Mutating a minibinder against a bacterial ASCH domain protein

The target is a bacterial ASCH domain-containing protein: MTKTAEWYQGKAGRAEHLVYLNKEAKELEKLIQGDKTMIIRGAAGRKSPLGGRAKINDLVYFVETGGDLTITHRGIIANVIESEKMTKEESIDFVKRYEKELNLSKKQVDRWAGKKYLAVYEIAELEEITPFQYNREKNMDDWVITDDINKIKL

The starting design is a helical minibinder of 87 residues: SEDELLEMIERFYYSFYILFKNAKSLDELEEYFAFYLIAKSSFQSYIHDYFNYYGANSAFDIFQEYWNDYKEDVMELYEELLEEYEQ

This is the structural model for those sequences.
């Protein structure tokens, strides 16, 4: 059984997240080593990235691309910084502002810099957990929000 | 084939990009978005069945990347339009 931070304790209405990290870009490795503290996403919801559904203190479970869907680590969202609508130049500046915390590969910078809506999510309290398998089923999304992570475990 | 499926993903999202762009009111845009959510769910099932049938799971990451890149582009347009109509 995985230890959960006391503040987490299964509050109603609190979202839990399953988030893909790019293995080739070593995103999870960078988080573990402290070389990365933020994740970035673009618009994938109704108004802003994830529709504003990612909140401070939400629990995040990480799965790597190209792997066997085993989840070994989790963290909490310590901060959420969501942009308003941006010009291309403003978007490039947004990515640049957080470049140390994001520690993106060049391919990743090219993907995000220029998007009209971006958000960055600071990850804290990264911890190794007893591994479990993500039950992907038919889901193609790279960020999945649920009210209970146990609903998407094998 | 894998190339055909990548083209289907592109055409799927491009079709909704055009549909959203041509909406004439907030009500019409929201109607199109509701249809998009249903159609997206159905298409996800098709892709899943494709990988199971053809045994192409080793290439899944490429399709997932395509899927999410196009989704982000379409959602960026949708959110821009929603903001314009709500002004």
């Amino acid at each position: 059984m995985t230890k959960t931070a006391e503040w987490y304790q299964g509050k109603a209405g609190r979202a839990e997240h399953l988030v893909y990290l790019n293995k080739e870009a070593k995103e999870l490795e960078k988080l573990i080593q402290g070389d990365k503290t933020m994740i970035i996403r673009g618009a994938a919801g109704r108004k802003s990235p994830l529709g504003g559904r990612a909140k401070i203190n939400d629990l995040v479970y990480f799965v790597e691309t190209g792997g066997d869907l085993t989840i070994t680590h989790r963290g909490i969202i310590a901060n959420v910084i969501e942009s308003e609508k941006m010009t291309k130049e403003e978007s490039i500046d947004f990515v640049k502002r957080y470049e140390k915390e994001l520690n993106l590969s060049k391919k990743q910078v090219d993907r995000w810099a220029g998007k009209k809506y971006l958000a960055v999510y600071e990850i804290a309290e990264l911890e190794e957990i007893t591994p479990f398998q993500y039950n992907r089923e038919k889901n193609m999304d790279d960020w999945v929000i649920t009210d209970d992570i146990n609903k998407i475990k094998l | 084939s894998e190339d055909e499926l990548l083209e289907m993903i592109e055409r799927f999202y491009y079709s909704f990009y055009i549909l959203f762009k041509n909406a004439k009111s907030l009500d019409e845009l929201e109607e199109y978005f509701a249809f998009y959510l249903i159609a997206k769910s159905s298409f996800q099932s098709y892709i899943h069945d494709y990988f199971n049938y053809y045994g192409a799971n080793s290439a899944f990451d490429i399709f997932q990347e395509y899927w999410n890149d196009y989704k982000e582009d379409v959602m960026e347009l949708y959110e821009e339009l929603l903001e314009e109509y709500e002004q």

The site is mostly loops, and much of it is basic. The binder's third helix runs from the target's T65 and G66, past K107, R111 and W112, to the G42–K47 loop and the neighboring K85, K115, K116 and Y117. The binder's second and third helices together surround M140, in the target's R136–D142 loop. All structures and outcomes here are computed, so each verdict reflects a prediction rather than an experiment. Each mutant is compared with the baseline, the best design up to that point, and mutations always refer to the binder.

With W67→M and E79→H, predicted affinity falls sharply. In the baseline, W67 lies against the target's M140, while E79 accepts hydrogen bonds from the backbone of the target's R46 and K47. The mutant cannot be placed reliably. Losing either the broad aromatic face or the carboxylate could be responsible.

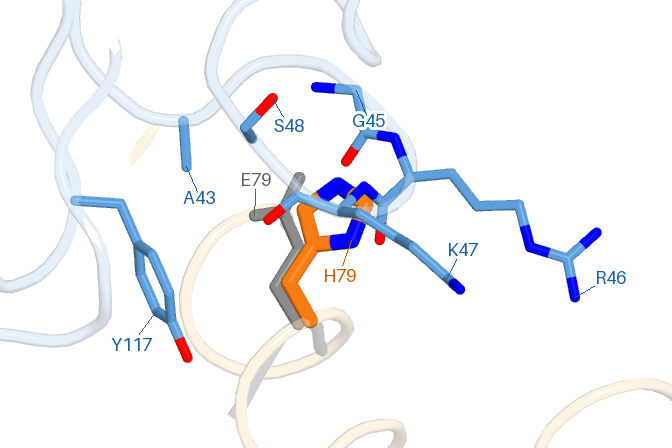
E79→H is overlaid on the earlier pose near the target's G45–S48 and Y117, with the old side chain gray, the new one orange and target residues blue. Dashes in these pictures mark polar contacts in a single prediction; a bond that most other predictions lack is treated as absent in the text.

The mutant carrying H48→Y and Y85→F outperforms the baseline in silico. H48 touches the target's E137 and K138 and hydrogen-bonds to the E137 backbone. Tyrosine gives up that bond but still rests on both residues, and a salt bridge appears between the binder's K40 and the target's D141. Neither residue at position 85 makes lasting contact. A larger ring against the loop is a plausible explanation, though the two mutations are not separated. Both enter the baseline.

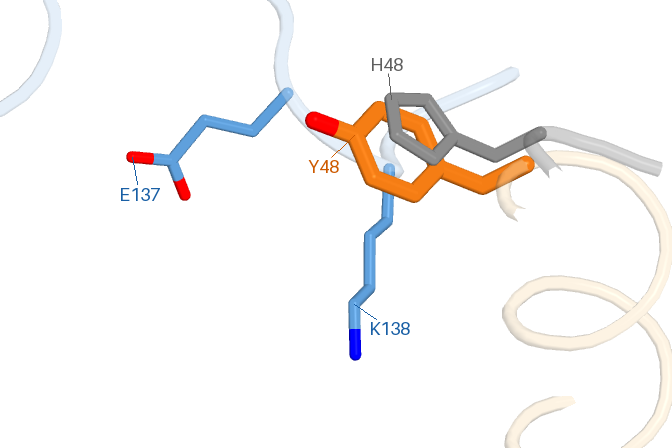
H48→Y is shown beside the target's E137 and K138.

D61→T with E86→H is expected to give a much weaker binder. Threonine keeps the aspartate's contact with the target's T65 but loses its hydrogen bond to the G66 backbone. Position 86 has no stable partner before or after. The new K40 salt bridge also goes, so the cost may be spread beyond the one missing hydrogen bond.

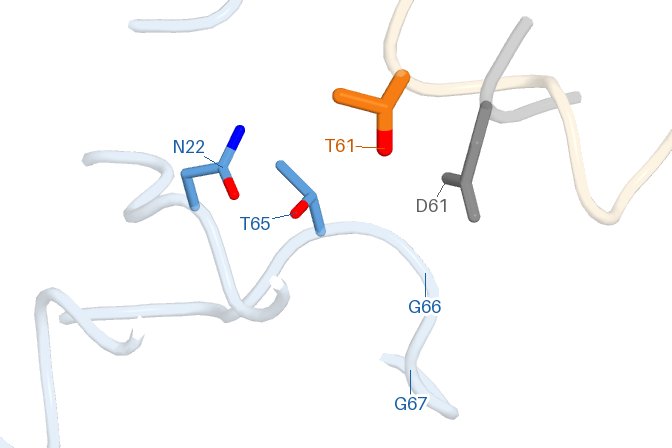
D61→T is shown with the target's N22, T65, G66 and G67.

Next come N57→E and S58→E, and the modelled interface deteriorates. Neither position engages the target in either design. Farther along the helix, E76 loses contact with the target's Y117 and E79 loses its bond to the target's K47 backbone. The contacts do not show how the two added charges would cause this.

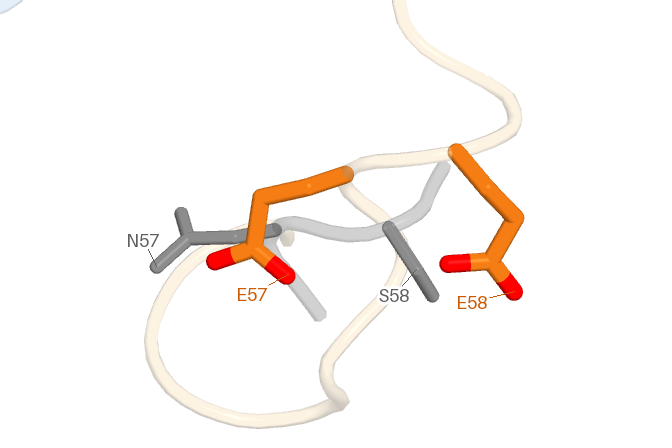
N57→E and S58→E are shown with no target residue close enough to draw.

Predicted affinity is far lower for D69→P with E84→V. D69 forms a salt bridge with the target's R111, whereas the binder's E84 has no consistent partner. The mutant has no dependable binding mode. Proline is the natural suspect, since it removes the charge and also the backbone NH that a residue in mid-helix needs.

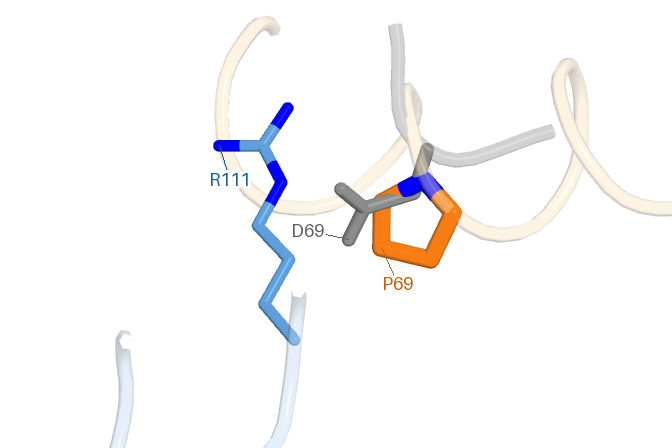
D69→P is shown next to the target's R111.

The combination of K71→H and E72→L underperforms badly in silico. K71 pairs with the target's D141, but histidine only grazes the target's A44. E72 bridges to the target's R111 and touches W112, although it also sits near the like-charged D142. Leucine trades that bridge for contact with A43 and A44 while keeping W112. The binder's K40 and W67 lose their bonds to D141 too, so stripping that aspartate of partners may outweigh the new nonpolar contact.

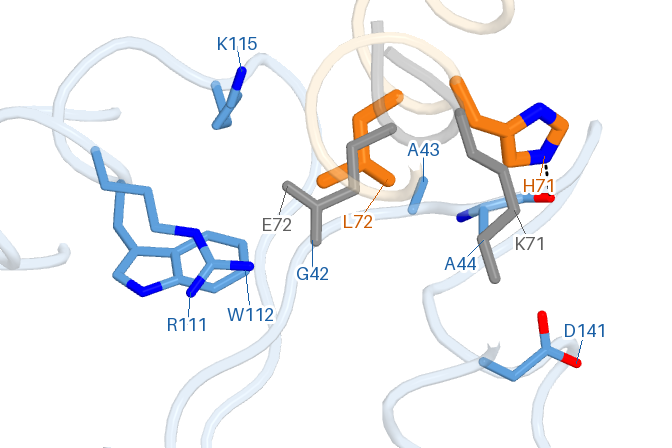
E72→L and K71→H are shown among the target's G42–A44, R111, W112, K115 and D141.

When E30→D is paired with E83→L, the modelled interface deteriorates severely. E30 reaches the target's R46 in a salt bridge, and E83 hydrogen-bonds to the target's Y117. Aspartate may be too short for the first job, and a leucine side chain cannot do the second. The mutant's placement is too uncertain to tell which matters.

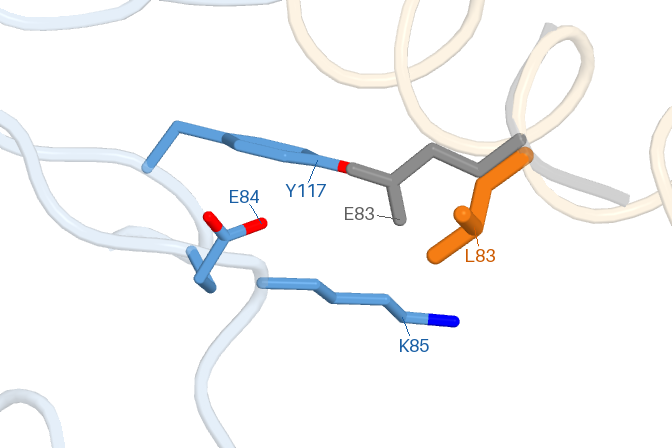
E83→L is overlaid on the earlier pose by the target's E84, K85 and Y117.

For D61→Y with E83→V, predicted affinity drops steeply. The mutations replace the acids that bond to the target's G66 backbone and to Y117, and no convincing complex emerges. Each position has now been changed in two unfavorable mutants, which suggests that these polar contacts are useful, though neither has been tested alone.

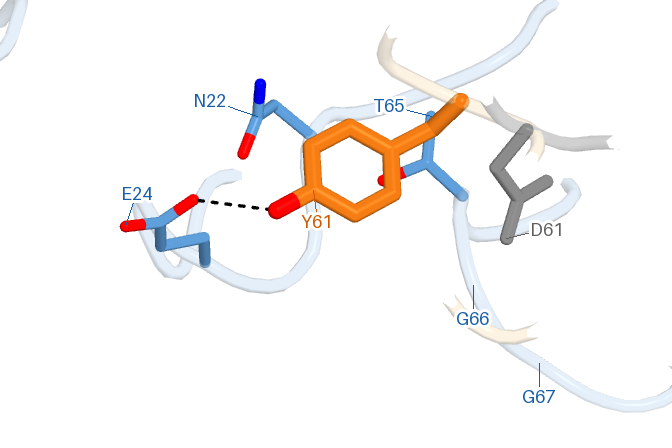
D61→Y is shown with the target's N22, E24 and T65–G67.

Y48→R together with Q64→Y is expected to bind far more weakly. The ring against the target's E137 and K138 is gone. So is the glutamine that fits against the target's Y20 and M140 and bonds to the M140 backbone. Tyrosine may be too bulky there, but the model offers no trustworthy arrangement in which to check.

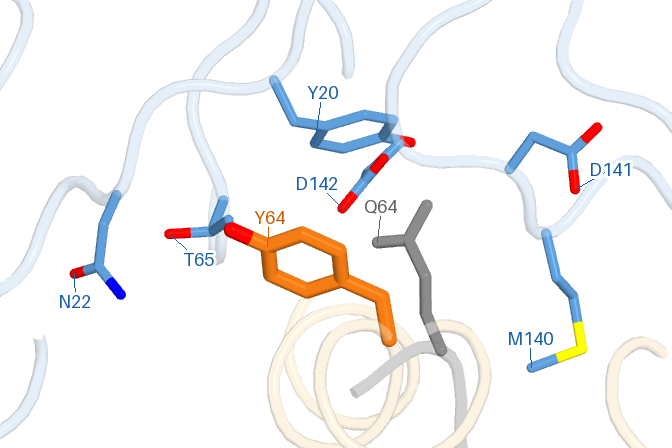
Q64→Y is shown near the target's Y20, N22, T65 and M140–D142.

Combining Y48→L and E80→K leaves predicted affinity much lower. In the baseline, Y48 covers the target's E137 and K138, and E80 forms salt bridges with the target's K85 and K116. The mutant does not dock convincingly. A lysine facing two lysines should be repelled, so this result says little about leucine at 48.

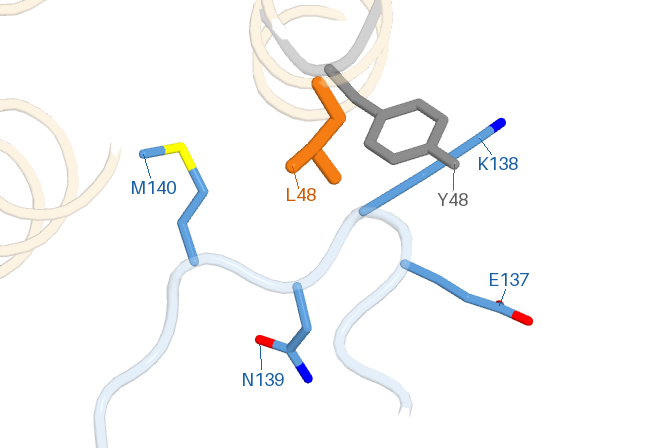
Y48→L is overlaid on the earlier pose alongside the target's E137–M140.

The S45→A, Y48→K mutant underperforms by a wide margin in silico. S45 only brushes the target's K138, while Y48 rests on both E137 and K138. Again the bound position is uncertain. Because serine contributes so little contact, loss of the ring seems the likelier cause, in keeping with the arginine and leucine mutants.

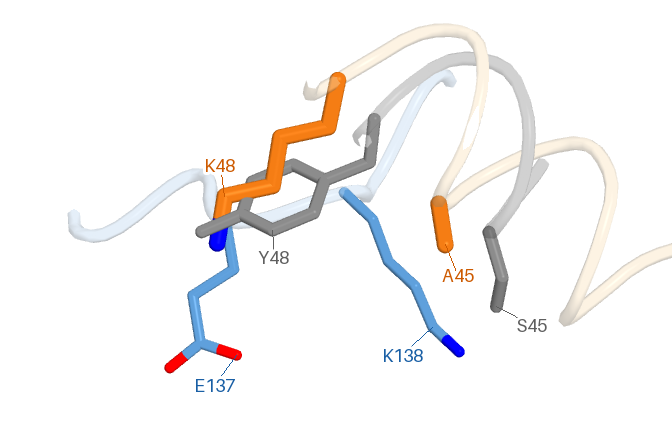
Y48→K and S45→A are shown with the target's E137 and K138.

With E72→T and E79→D, predicted affinity rises substantially. Threonine gives up the glutamate's contacts with the target's R111 and W112 and sits against G42, removing a negative charge from beside the target's D142. At 79, the shorter acid bonds to the target's backbone at G45 and R46 instead of R46, K47 and S48, and it still touches Y117. The binder's S41 also gains hydrogen bonds to the target's K138. Smaller side chains may let the helix seat better on the glycine-containing loop. Charge relief alone is an incomplete explanation, since the earlier leucine removed the same charge. Both mutations join the baseline.

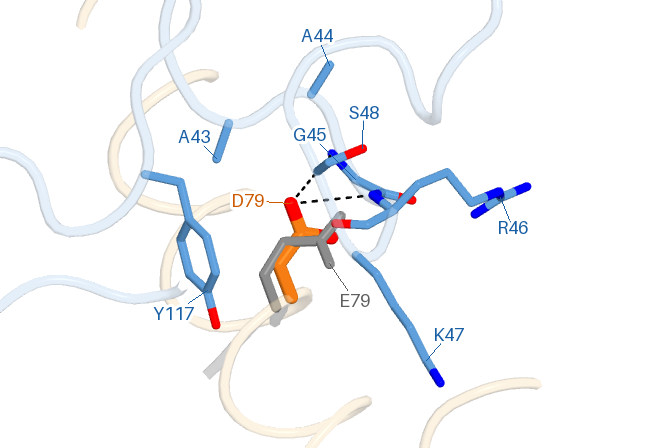
E79→D is shown against the target's A43–S48 and Y117.

E76→V and E86→K make the modelled interface deteriorate markedly. E76 bonds to the target's K116 backbone and touches Y117, and in this baseline E86 pairs with the target's K47. Valine instead meets the target's G45–K47, lysine finds no regular partner, and the binder shifts, losing the S41 bonds to K138. The two acids probably help hold the helix in register on this basic surface.

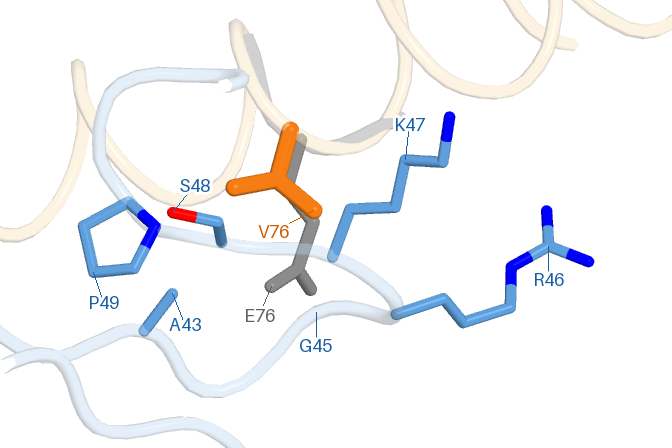
E76→V is shown near the target's A43 and G45–P49, with the old binder overlaid on the new pose.

Swapping the neighboring acids, D79→E and E80→D, yields what is expected to be a weaker binder. Position 79 returns to bonding with the target's backbone at R46, K47 and S48, rather than G45 and R46. D80 retains both salt bridges to the target's K85 and K116 and adds a hydrogen bond to Y117. With charge unchanged, geometry seems to matter. The result is consistent with a preference for aspartate at 79, without isolating it.

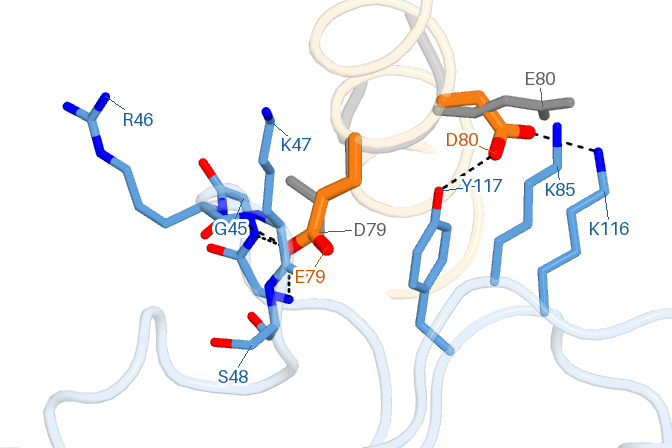
D79→E and E80→D are shown with the target's A44–S48, K85, K116 and Y117.

Predicted affinity falls a long way with L26→E and M75→E. Position 26 stays clear of the target. M75 lies across the target's A43, A44 and G45, whereas glutamate hardly reaches the last two, and the binder's K40 and S41 lose their bonds to the target's D141 and K138. This small nonpolar patch probably suits methionine better than a charge, though replacing L26 could also disturb the binder's fold.

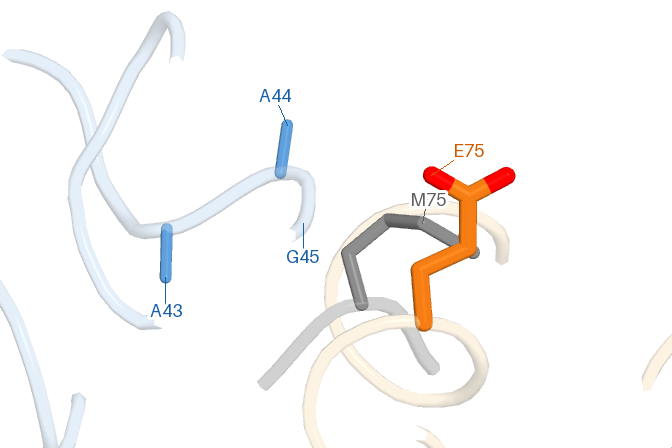
M75→E is shown beside the target's A43, A44 and G45.

The best design overall carries H48→Y, E72→T, E79→D and Y85→F. It is confidently modelled and is expected to be a much stronger binder than the starting design: SEDELLEMIERFYYSFYILFKNAKSLDELEEYFAFYLIAKSSFQSYIYDYFNYYGANSAFDIFQEYWNDYKTDVMELYDELLEEFEQ

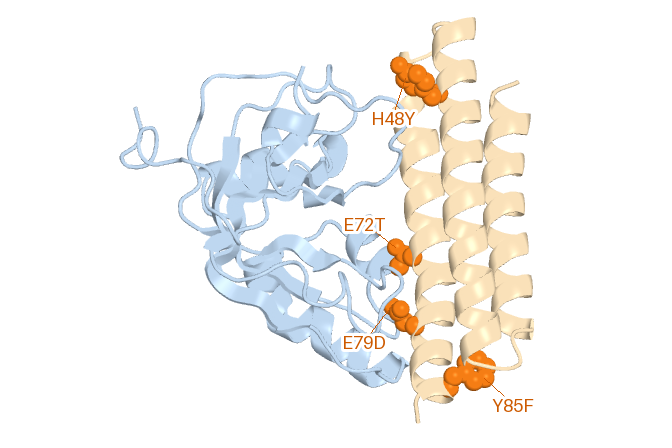
The final complex is shown with the target pale blue, the binder pale orange and the side chains that differ from the start as orange spheres.

Since every mutant changes two residues, preferences at single positions remain inferences. The predictions favor enclosing the target's M140 with the binder's Q44, I47, F60, Q64 and W67, placing tyrosine at 48 against the target's E137 and K138, and offering the target's D141 lysines at 40 and 71. Along the target's G42–R46 stretch, they favor a small threonine at 72, a nonpolar methionine at 75 and a short aspartate at 79 to bond with the backbone.

Elsewhere the favored side chains are mostly acidic: the binder's D69, E80 and E86 pair with target arginine and lysines, while its D61, E76 and E83 hydrogen-bond to the target's G66, K116 and Y117. The predictions argue against reversing those charges or making them hydrophobic, putting proline in the third helix, adding bulk at 64, or placing a charge on the target's alanine–glycine patch.